# Side-chain substitutions in a minibinder against MMS19

The target is a protein from Actinomycetes annotated as MMS19 nucleotide excision repair protein, and the sequence used here may cover just one domain of it.

Target sequence: MDRHKWTDLGEGGIALSERIMEFISARDPDRVRELFFLIEEAVVPVNGPMRVGAEAVSACLVQGLLSATPSSRREILYLLFQLAGGVVDTPDSNLVHGVRRELELGFPIYGQIAEVGTSDERLQCIDLLSLCARFNKPCLDRATSLMRRIAEVGDREASTVSVELEDLRRDGYIP

The site is mostly helical. It offers aromatic surfaces at F37, Y78 and F81, next to a loop running from P45 to G48. Charged residues are spread around them, including R33, R74 and R170 and the acidic E40, E41, D127, E164 and D171.

The binder is a 67-residue miniprotein with three helices.

Starting design: MSEEEKEEIEEQIEFVLEKGREYLETGDSELLFDIFQTFMRLKISGRVDPEDLAELVEIYLEIKGKV

Structure prediction before any mutation:
């Protein structure tokens, strides 16, 4: 599966895979941000639909959290958050199903970051988890359980979780 | 949508526009994360009317072009 995803996207796919690898390992915040916008434009542009390649990008970003630098980890989480938004925003398709599946595989990693990450990384995880909660019942249960644990860490986390749980309640996902 | 929720959304729209313009004038990179987070929450919410959303997308793209 993963060994041939990039060649299926042609020459642009190989360049994208190289940009993602550089993005994950980059230590210069300015370079991280530059690469962030290149990847965003390729697969989840703000002024258009989620694009082919988003599933492969999601898979790399989820795995990339394990080897991220202090400069890249929050930005990886933010791209995953945008991809989760694309899943929520987009009518069902093979692309949407693929991206959702890859994001779901990241739950153990989101849980690890919640326990040992920085406060900024935990806050970004709460945002990502709030969107993942909307995917299906198992994701709802797992994401809300993790968010409630994160809320015990500190006042910033508790406040953010409270807002996201109220949004889920308002939207009919939880009582 | 409650009046409280509507007011919150309007405040968030104003935040993105105000801080986005500040970034465009000053280049202060510390503003960017909060701008991007607030922008994306608004976009994903589906609760922003089309004219406001278009304005938000425009300033986001201007910021992106400066980075």
């Amino acid at each position: 599966m993963d060994r041939h995803k990039w060649t299926d996207l042609g020459e642009g796919g190989i360049a994208l895979s190289e940009r993602i690898m550089e993005f994950i390992s980059a230590r210069d915040p300015d370079r991280v941000r530059e690469l962030f916008f290149l990847i965003e434009e390729a697969v989840v542009p703000v002024n258009g639909p989620m694009r082919v390649g988003a599933e492969a990008v999601s898979a790399c970003l989820v795995q990339g959290l394990l080897s991220a630098t202090p400069s890249s980890r929050r930005e990886i989480l933010y791209l995953l958050f945008q991809l989760a938004g694309g899943v929520v925003d987009t009518p069902d398709s093979n692309l949407v199903h693929g991206v959702r599946r890859e994001l779901e595989l990241g739950f153990p990693i989101y849980g690890q970051i919640a326990e040992v990450g920085t406060s900024d990384e935990r806050l970004q995880c709460i945002d990502l988890l709030s969107l993942c909660a909307r995917f299906n019942k198992p994701c709802l249960d797992r994401a809300t359980s993790l968010m409630r644990r994160i809320a015990e860490v500190g006042d910033r986390e508790a406040s953010t979780v409270s807002v996201e749980l109220e949004d889920l309640r308002r939207d009919g996902y939880i009582p | 949508m409650s009046e409280e929720e509507k007011e919150e959304i309007e405040e968030q729209i104003e935040f993105v526009l105000e801080k986005g313009r500040e970034y465009l004038e000053t280049g202060d990179s510390e503003l960017l994360f909060d701008i991007f987070q607030t922008f994306m929450r608004l976009k994903i919410s589906g609760r922003v009317d089309p004219e406001d959303l278009a304005e938000l997308v425009e300033i986001y793209l201007e910021i992106k072009g400066k980075v």

Its second helix lies across the target's aromatic residues, while its third meets target F37, E40, E41 and V46. All structures and effects on binding here are computational calls, based on how a prediction model judges the interface, and none is measured. Each variant is made from the working design, meaning the best so far, and replaces it only if it ranks higher.

## K64->L

Carrying K64->L, the binder is predicted to attach much less firmly. In the third helix, its K64 rests against target F37 and forms salt bridges with E40 and E41. Leucine keeps a greasy surface but has no charge to offer those glutamates. The variant yields no reliable bound structure, so lost charge pairing is only a plausible explanation. K64 stays.

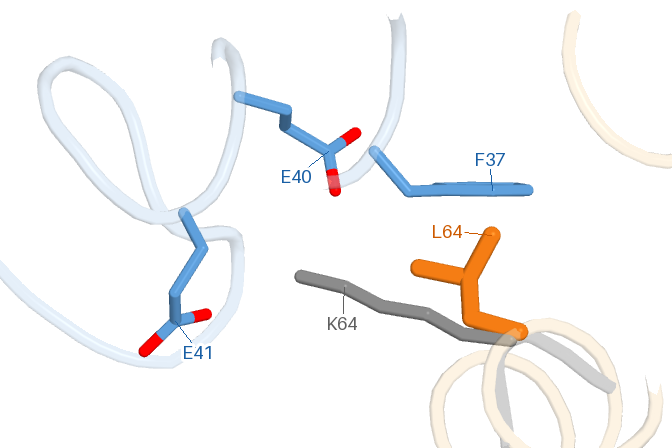
K64->L laid onto the earlier design's pose, with the old side chain in gray, the new one in orange, and target F37, E40 and E41 in blue. The close-ups each come from a single predicted structure, whose polar contacts are dashed; a bond that most other predictions lack is treated as absent in the text.

## S29->D

The S29->D variant is judged about equal to the working design in predicted binding. Binder S29, early in the second helix, only grazes target R33. Aspartate forms a salt bridge with that arginine but also sits near the negative target D30. Attraction and repulsion may roughly cancel, and the serine remains.

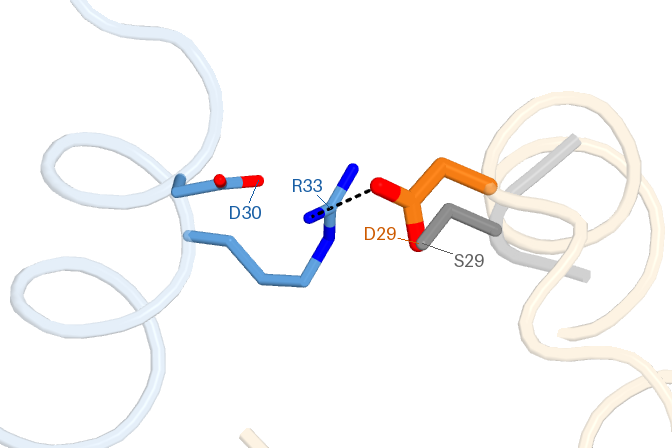
S29->D with target D30 and R33.

## F33->L and Q37->E

In silico, affinity declines with F33->L and Q37->E together, and neither is kept. Both sit in the binder's second helix. F33 lies against target R74, and the leucine touches R74 and E75. Binder Q37 packs on target Y78 and hydrogen-bonds to Q124 and D127. Glutamate keeps the packing but loses those bonds and brings a negative charge near D127.

Target R74 gains salt bridges with binder E37 and D34, evidently without making up the difference. This variant cannot separate the effects of its two substitutions.

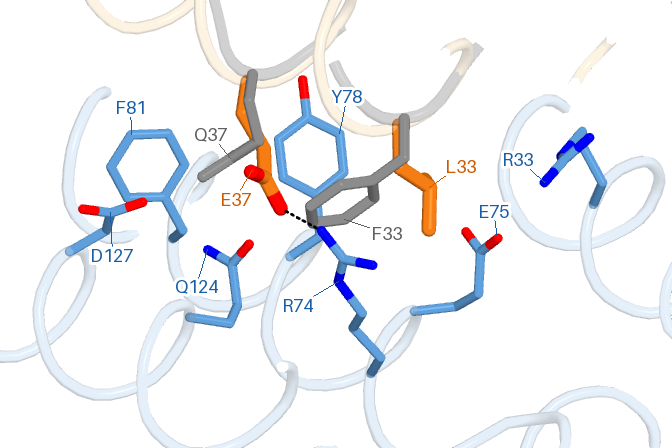
F33->L and Q37->E with target R33, R74, E75, Y78, F81, Q124 and D127.

## F36->L

With F36->L, the binder shows improved predicted binding and becomes the working design. At this second-helix position, leucine does what phenylalanine did, packing against target F37 and Y78 and keeping a backbone hydrogen bond with Y78.

The differences appear nearby. Binder F33 now also reaches target E75 and Y78, and binder R41 settles against F81 while giving up its salt bridge to E164. A smaller side chain may let the helix sit more snugly on the aromatic patch.

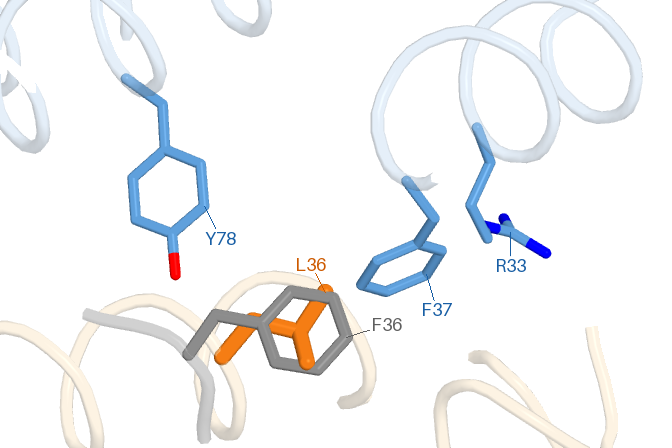
F36->L with target R33, F37 and Y78.

## R41->G

The complex bearing R41->G is predicted to be looser, so R41 stays. This second-helix arginine does two jobs: its long side chain lies on target F81, and its charged tip pairs with D127. Glycine loses the salt bridge and hardly reaches F81. It also tends to destabilize helices, which may add to the cost.

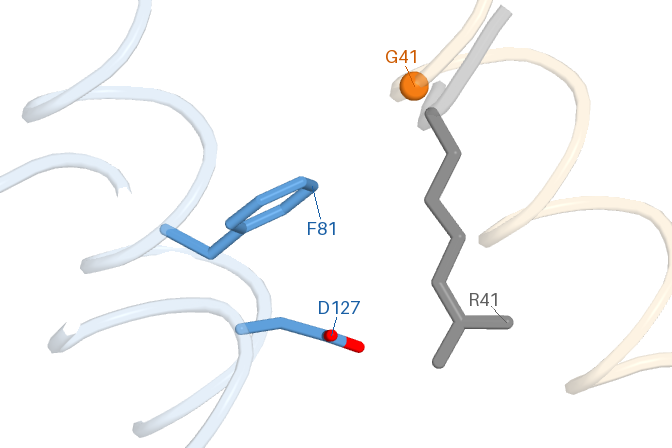
R41->G with target F81 and D127.

## Q37->D

Once Q37->D is introduced, the binder is expected to bind much more loosely. In the working design, its Q37 hydrogen-bonds to target Q124. The shorter aspartate loses that bond and places a negative charge beside target D127. A neutral amide, able both to donate and to accept hydrogen bonds, seems better suited to this spot, and Q37 is retained.

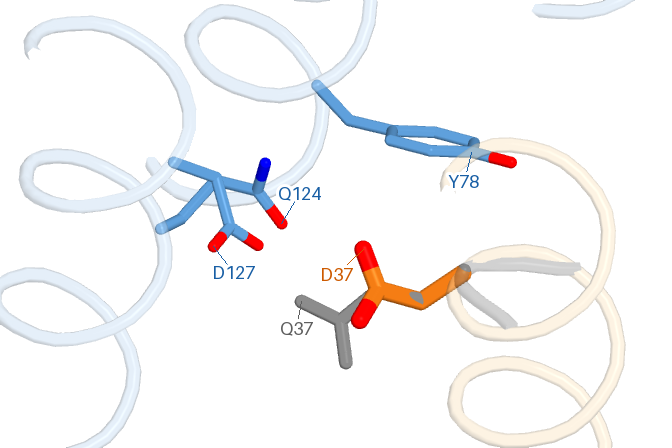
Q37->D with target Y78, Q124 and D127.

## M40->Y

Carrying M40->Y, the binder is predicted to hold the target less firmly. Its M40, in the second helix, fits among target Y78, F81 and Q82. Tyrosine still packs on F81 and Q82 and adds a hydrogen bond to the Q82 backbone, but it loses Y78.

Binder R41 and I44 also come away from target F81, and binder R47 loses a salt bridge to D167. The rigid ring probably fits less well than flexible methionine, which stays.

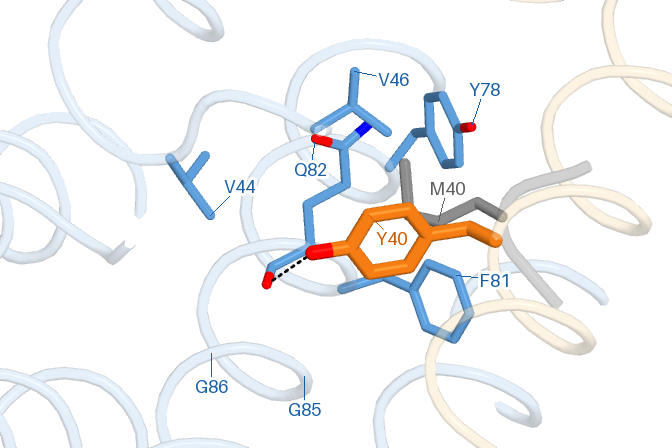
M40->Y with target V44, V46, Y78, F81, Q82, G85 and G86.

## S29->E

The S29->E variant is judged worse in predicted binding and is set aside. Binder S29 has no consistent partner in the working design. Glutamate pairs with target R33 while approaching D30, and binder R41 loses its packing on F81. Aspartate met the same two charges with no clear penalty, though before F36->L, so charge alone does not explain this result.

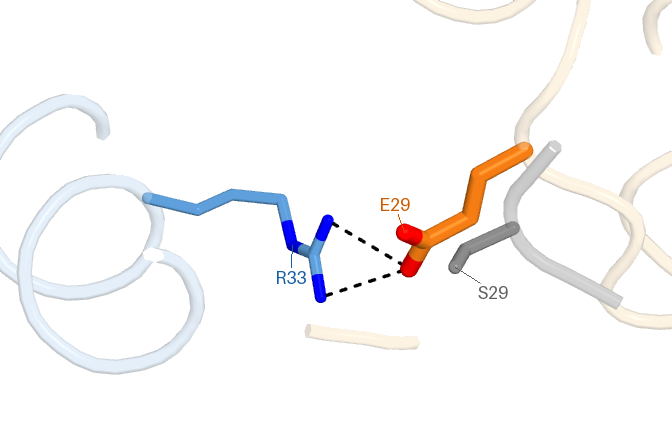
S29->E with target R33.

## V67->L

Computed affinity falls with V67->L, and the valine stays. This is the binder's last residue, just beyond the third helix, and either side chain packs against target R33 and F37. Farther away, the binder's R41 loses target F81 and its R47 loses D167. The extra bulk might nudge the whole binder, but the local contacts show no cause.

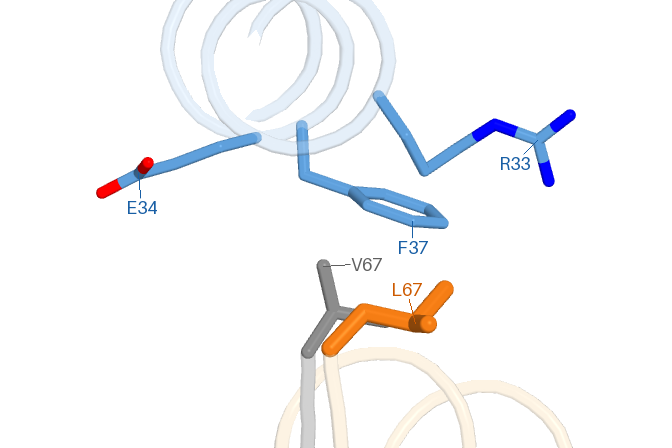
V67->L with target R33, E34 and F37.

## Q37->E

With Q37->E alone, the binder is strongly impaired in predicted binding. Glutamate trades the hydrogen bond to target Q124 for a salt bridge with R74, and binder R41 slips off F81. Both acids tried here give up the Q124 bond, which suggests that the amide matters more than a new charge pair. The working design keeps Q37.

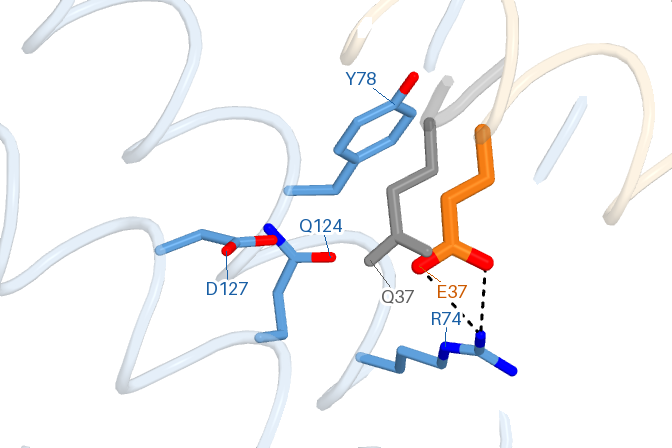
Q37->E with target R74, Y78, Q124 and D127.

## F33->D and M40->Y

The complex with F33->D and M40->Y is modelled as looser, and both are dropped. Binder F33 spreads over target R74, E75 and Y78. Aspartate exchanges that packing for salt bridges with R33 and R74, and sits near the like-charged E75.

The binder's Y40 hydrogen-bonds to target E40 and Q82 and packs on V46, F81 and Q82. Again it loses Y78, and binder R41 leaves F81. Since M40->Y lowers predicted binding by itself, the aspartate's share is unclear.

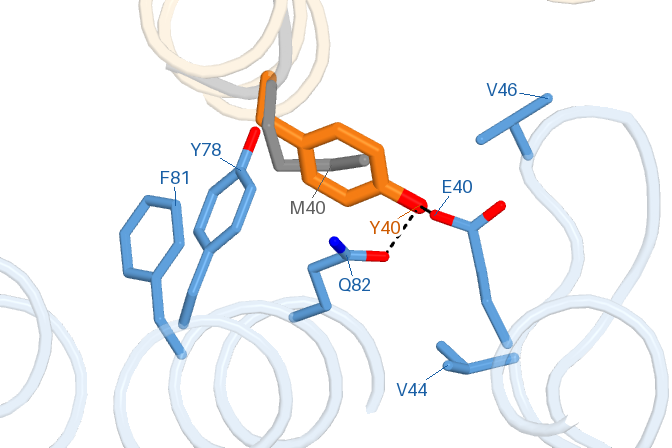
M40->Y with target E40, V44, V46, Y78, F81 and Q82.

## S29->K and V57->I

Once S29->K and V57->I are in place, the binder is expected to bind more tightly, and both enter the working design. Where serine had no lasting contact, lysine forms a salt bridge with target D30, the residue that the acidic side chains at this position had faced with a like charge.

In the binder's third helix, the slightly larger isoleucine only brushes target V46 and N47, as valine did. The salt bridge is the more visible change, but neither substitution is tested alone, so neither can take the credit.

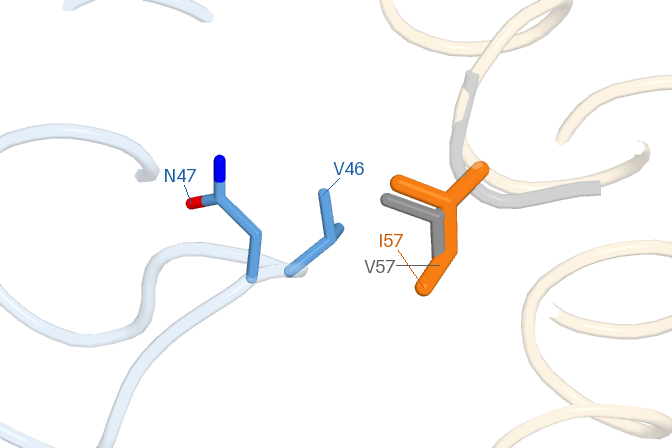
V57->I with target V46 and N47.

## I57->Y

Carrying I57->Y, the binder is predicted to attach far less firmly, so I57 stays. Tyrosine turns a light touch into full packing on target V46 and N47, with a hydrogen bond to the V46 backbone. Binder L32 gains contact with target R33, while binder R41 loses F81. The ring may be too large beside this loop and disturb the fit elsewhere, despite its added contacts.

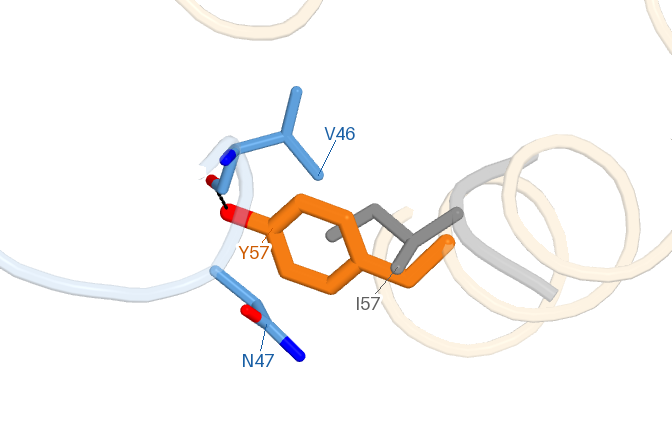
I57->Y with target V46 and N47.

## K64->H

The K64->H variant is judged much worse in predicted binding, and the lysine is kept. Histidine still packs on target F37 and hydrogen-bonds to its backbone, but the salt bridges to E40 and E41 disappear. Histidine is shorter and mostly uncharged at neutral pH. Together with the leucine result, this points to a need for a long, positive side chain.

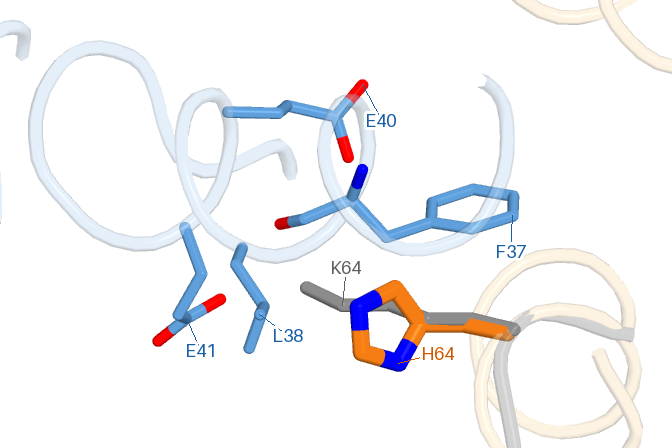
K64->H with target F37, L38, E40 and E41.

## L61->F

In silico, L61->F lowers affinity, and it is not carried forward. Binder L61 sits one helical turn from I57 and packs against target V46. Phenylalanine keeps that contact and adds N47. The contacts do not account for the decline, although it echoes the result of placing a ring at position 57.

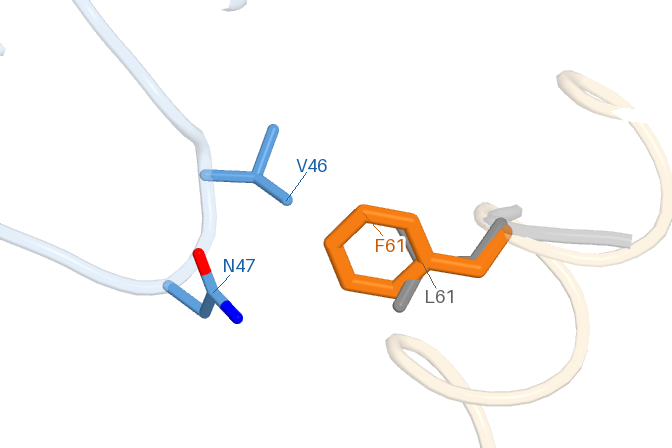
L61->F with target V46 and N47.

## F39->L

With F39->L, predicted binding improves, and this variant becomes the working design. Both side chains pack against target V46 from the second helix, but with leucine the binder shifts on the target. Binder E30 gains salt bridges with target R33 and R74, while also nearing E75. The binder's E5 and K29 lose their salt bridges to R170 and D30, respectively, and its F33 leaves R74.

The smaller side chain may permit a better overall seating. The shift also shows that the K29 salt bridge is not essential to the predicted interface.

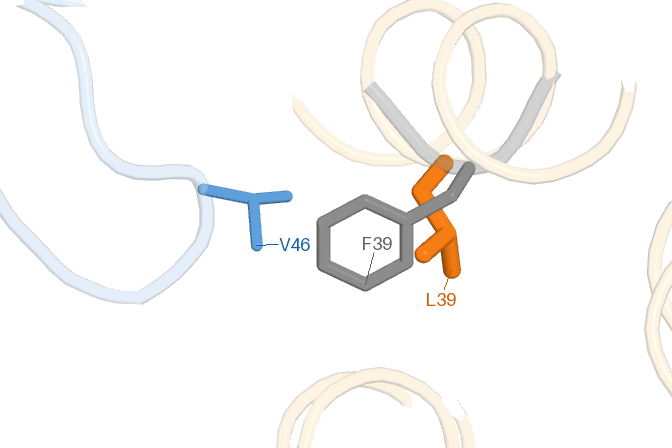
F39->L beside target V46, with the old binder laid onto the new pose.

## E4->K

The complex bearing E4->K is predicted to be about as tight as before. Binder E4, in the first helix, forms a salt bridge with target R170, whereas lysine finds no regular partner. This peripheral pair probably contributes little, as is common for exposed salt bridges. With no clear gain, E4 remains.

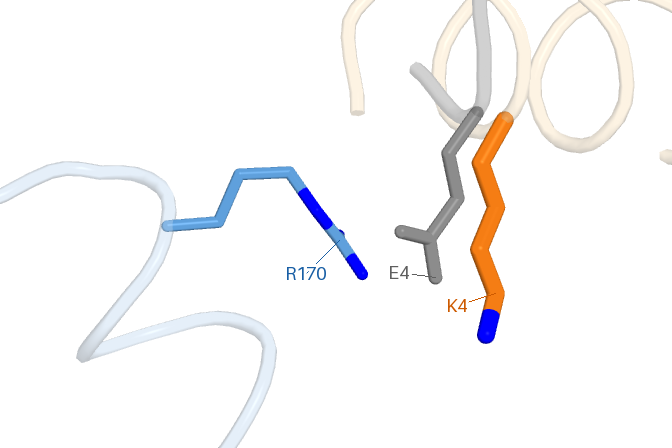
E4->K with target R170.

## The final design

The best design carries S29->K, F36->L, F39->L and V57->I. Its predicted binding is far better than that of the starting design, and its interface is modelled with confidence.

Final sequence: MSEEEKEEIEEQIEFVLEKGREYLETGDKELLFDILQTLMRLKISGRVDPEDLAELIEIYLEIKGKV

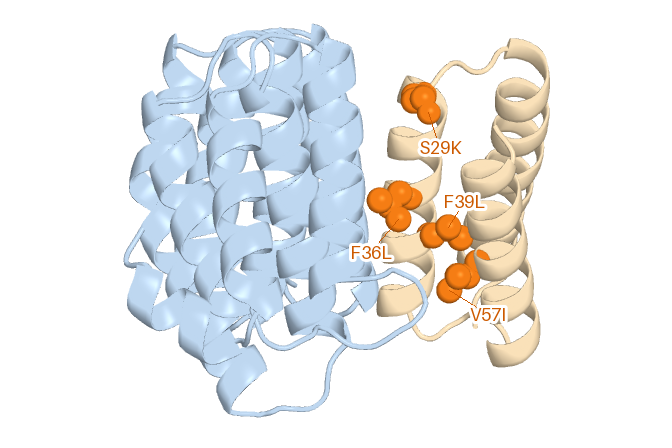
The final complex, with the target in pale blue, the binder in pale orange, and side chains that differ from the start as orange spheres.

## What this target wants from a binder

The predictions favor a second helix with a hydrophobic face of moderate bulk. Binder F33 covers target F36, F37 and Y78, flexible M40 meets F81, Q82 and G85, and I44 continues toward V88. Leucine is preferred to phenylalanine at binder positions 36 and 39, which both end up against target V46. On the third helix, the aliphatic I57 and L61 suit the V46 and N47 loop.

Among polar positions, the predictions favor a neutral amide at binder 37, bonded to target Q124, and long, positive side chains at 41 and 64. Binder R41 lies on target F81 while pairing with D127 and E164, and binder K64 lies on F37 while pairing with E41. Lysine at binder 29 is compatible with this arrangement, and position 4 tolerates either charge.

The predictions argue against acids at binder 37, glutamate at 29, stripping the positive side chain from 41 or 64, rings at 40, 57 or 61, and leucine in place of V67. Here, a new salt bridge or hydrogen bond is a poor guide on its own, and the favored designs are those that preserve the packing around target Y78 and F81.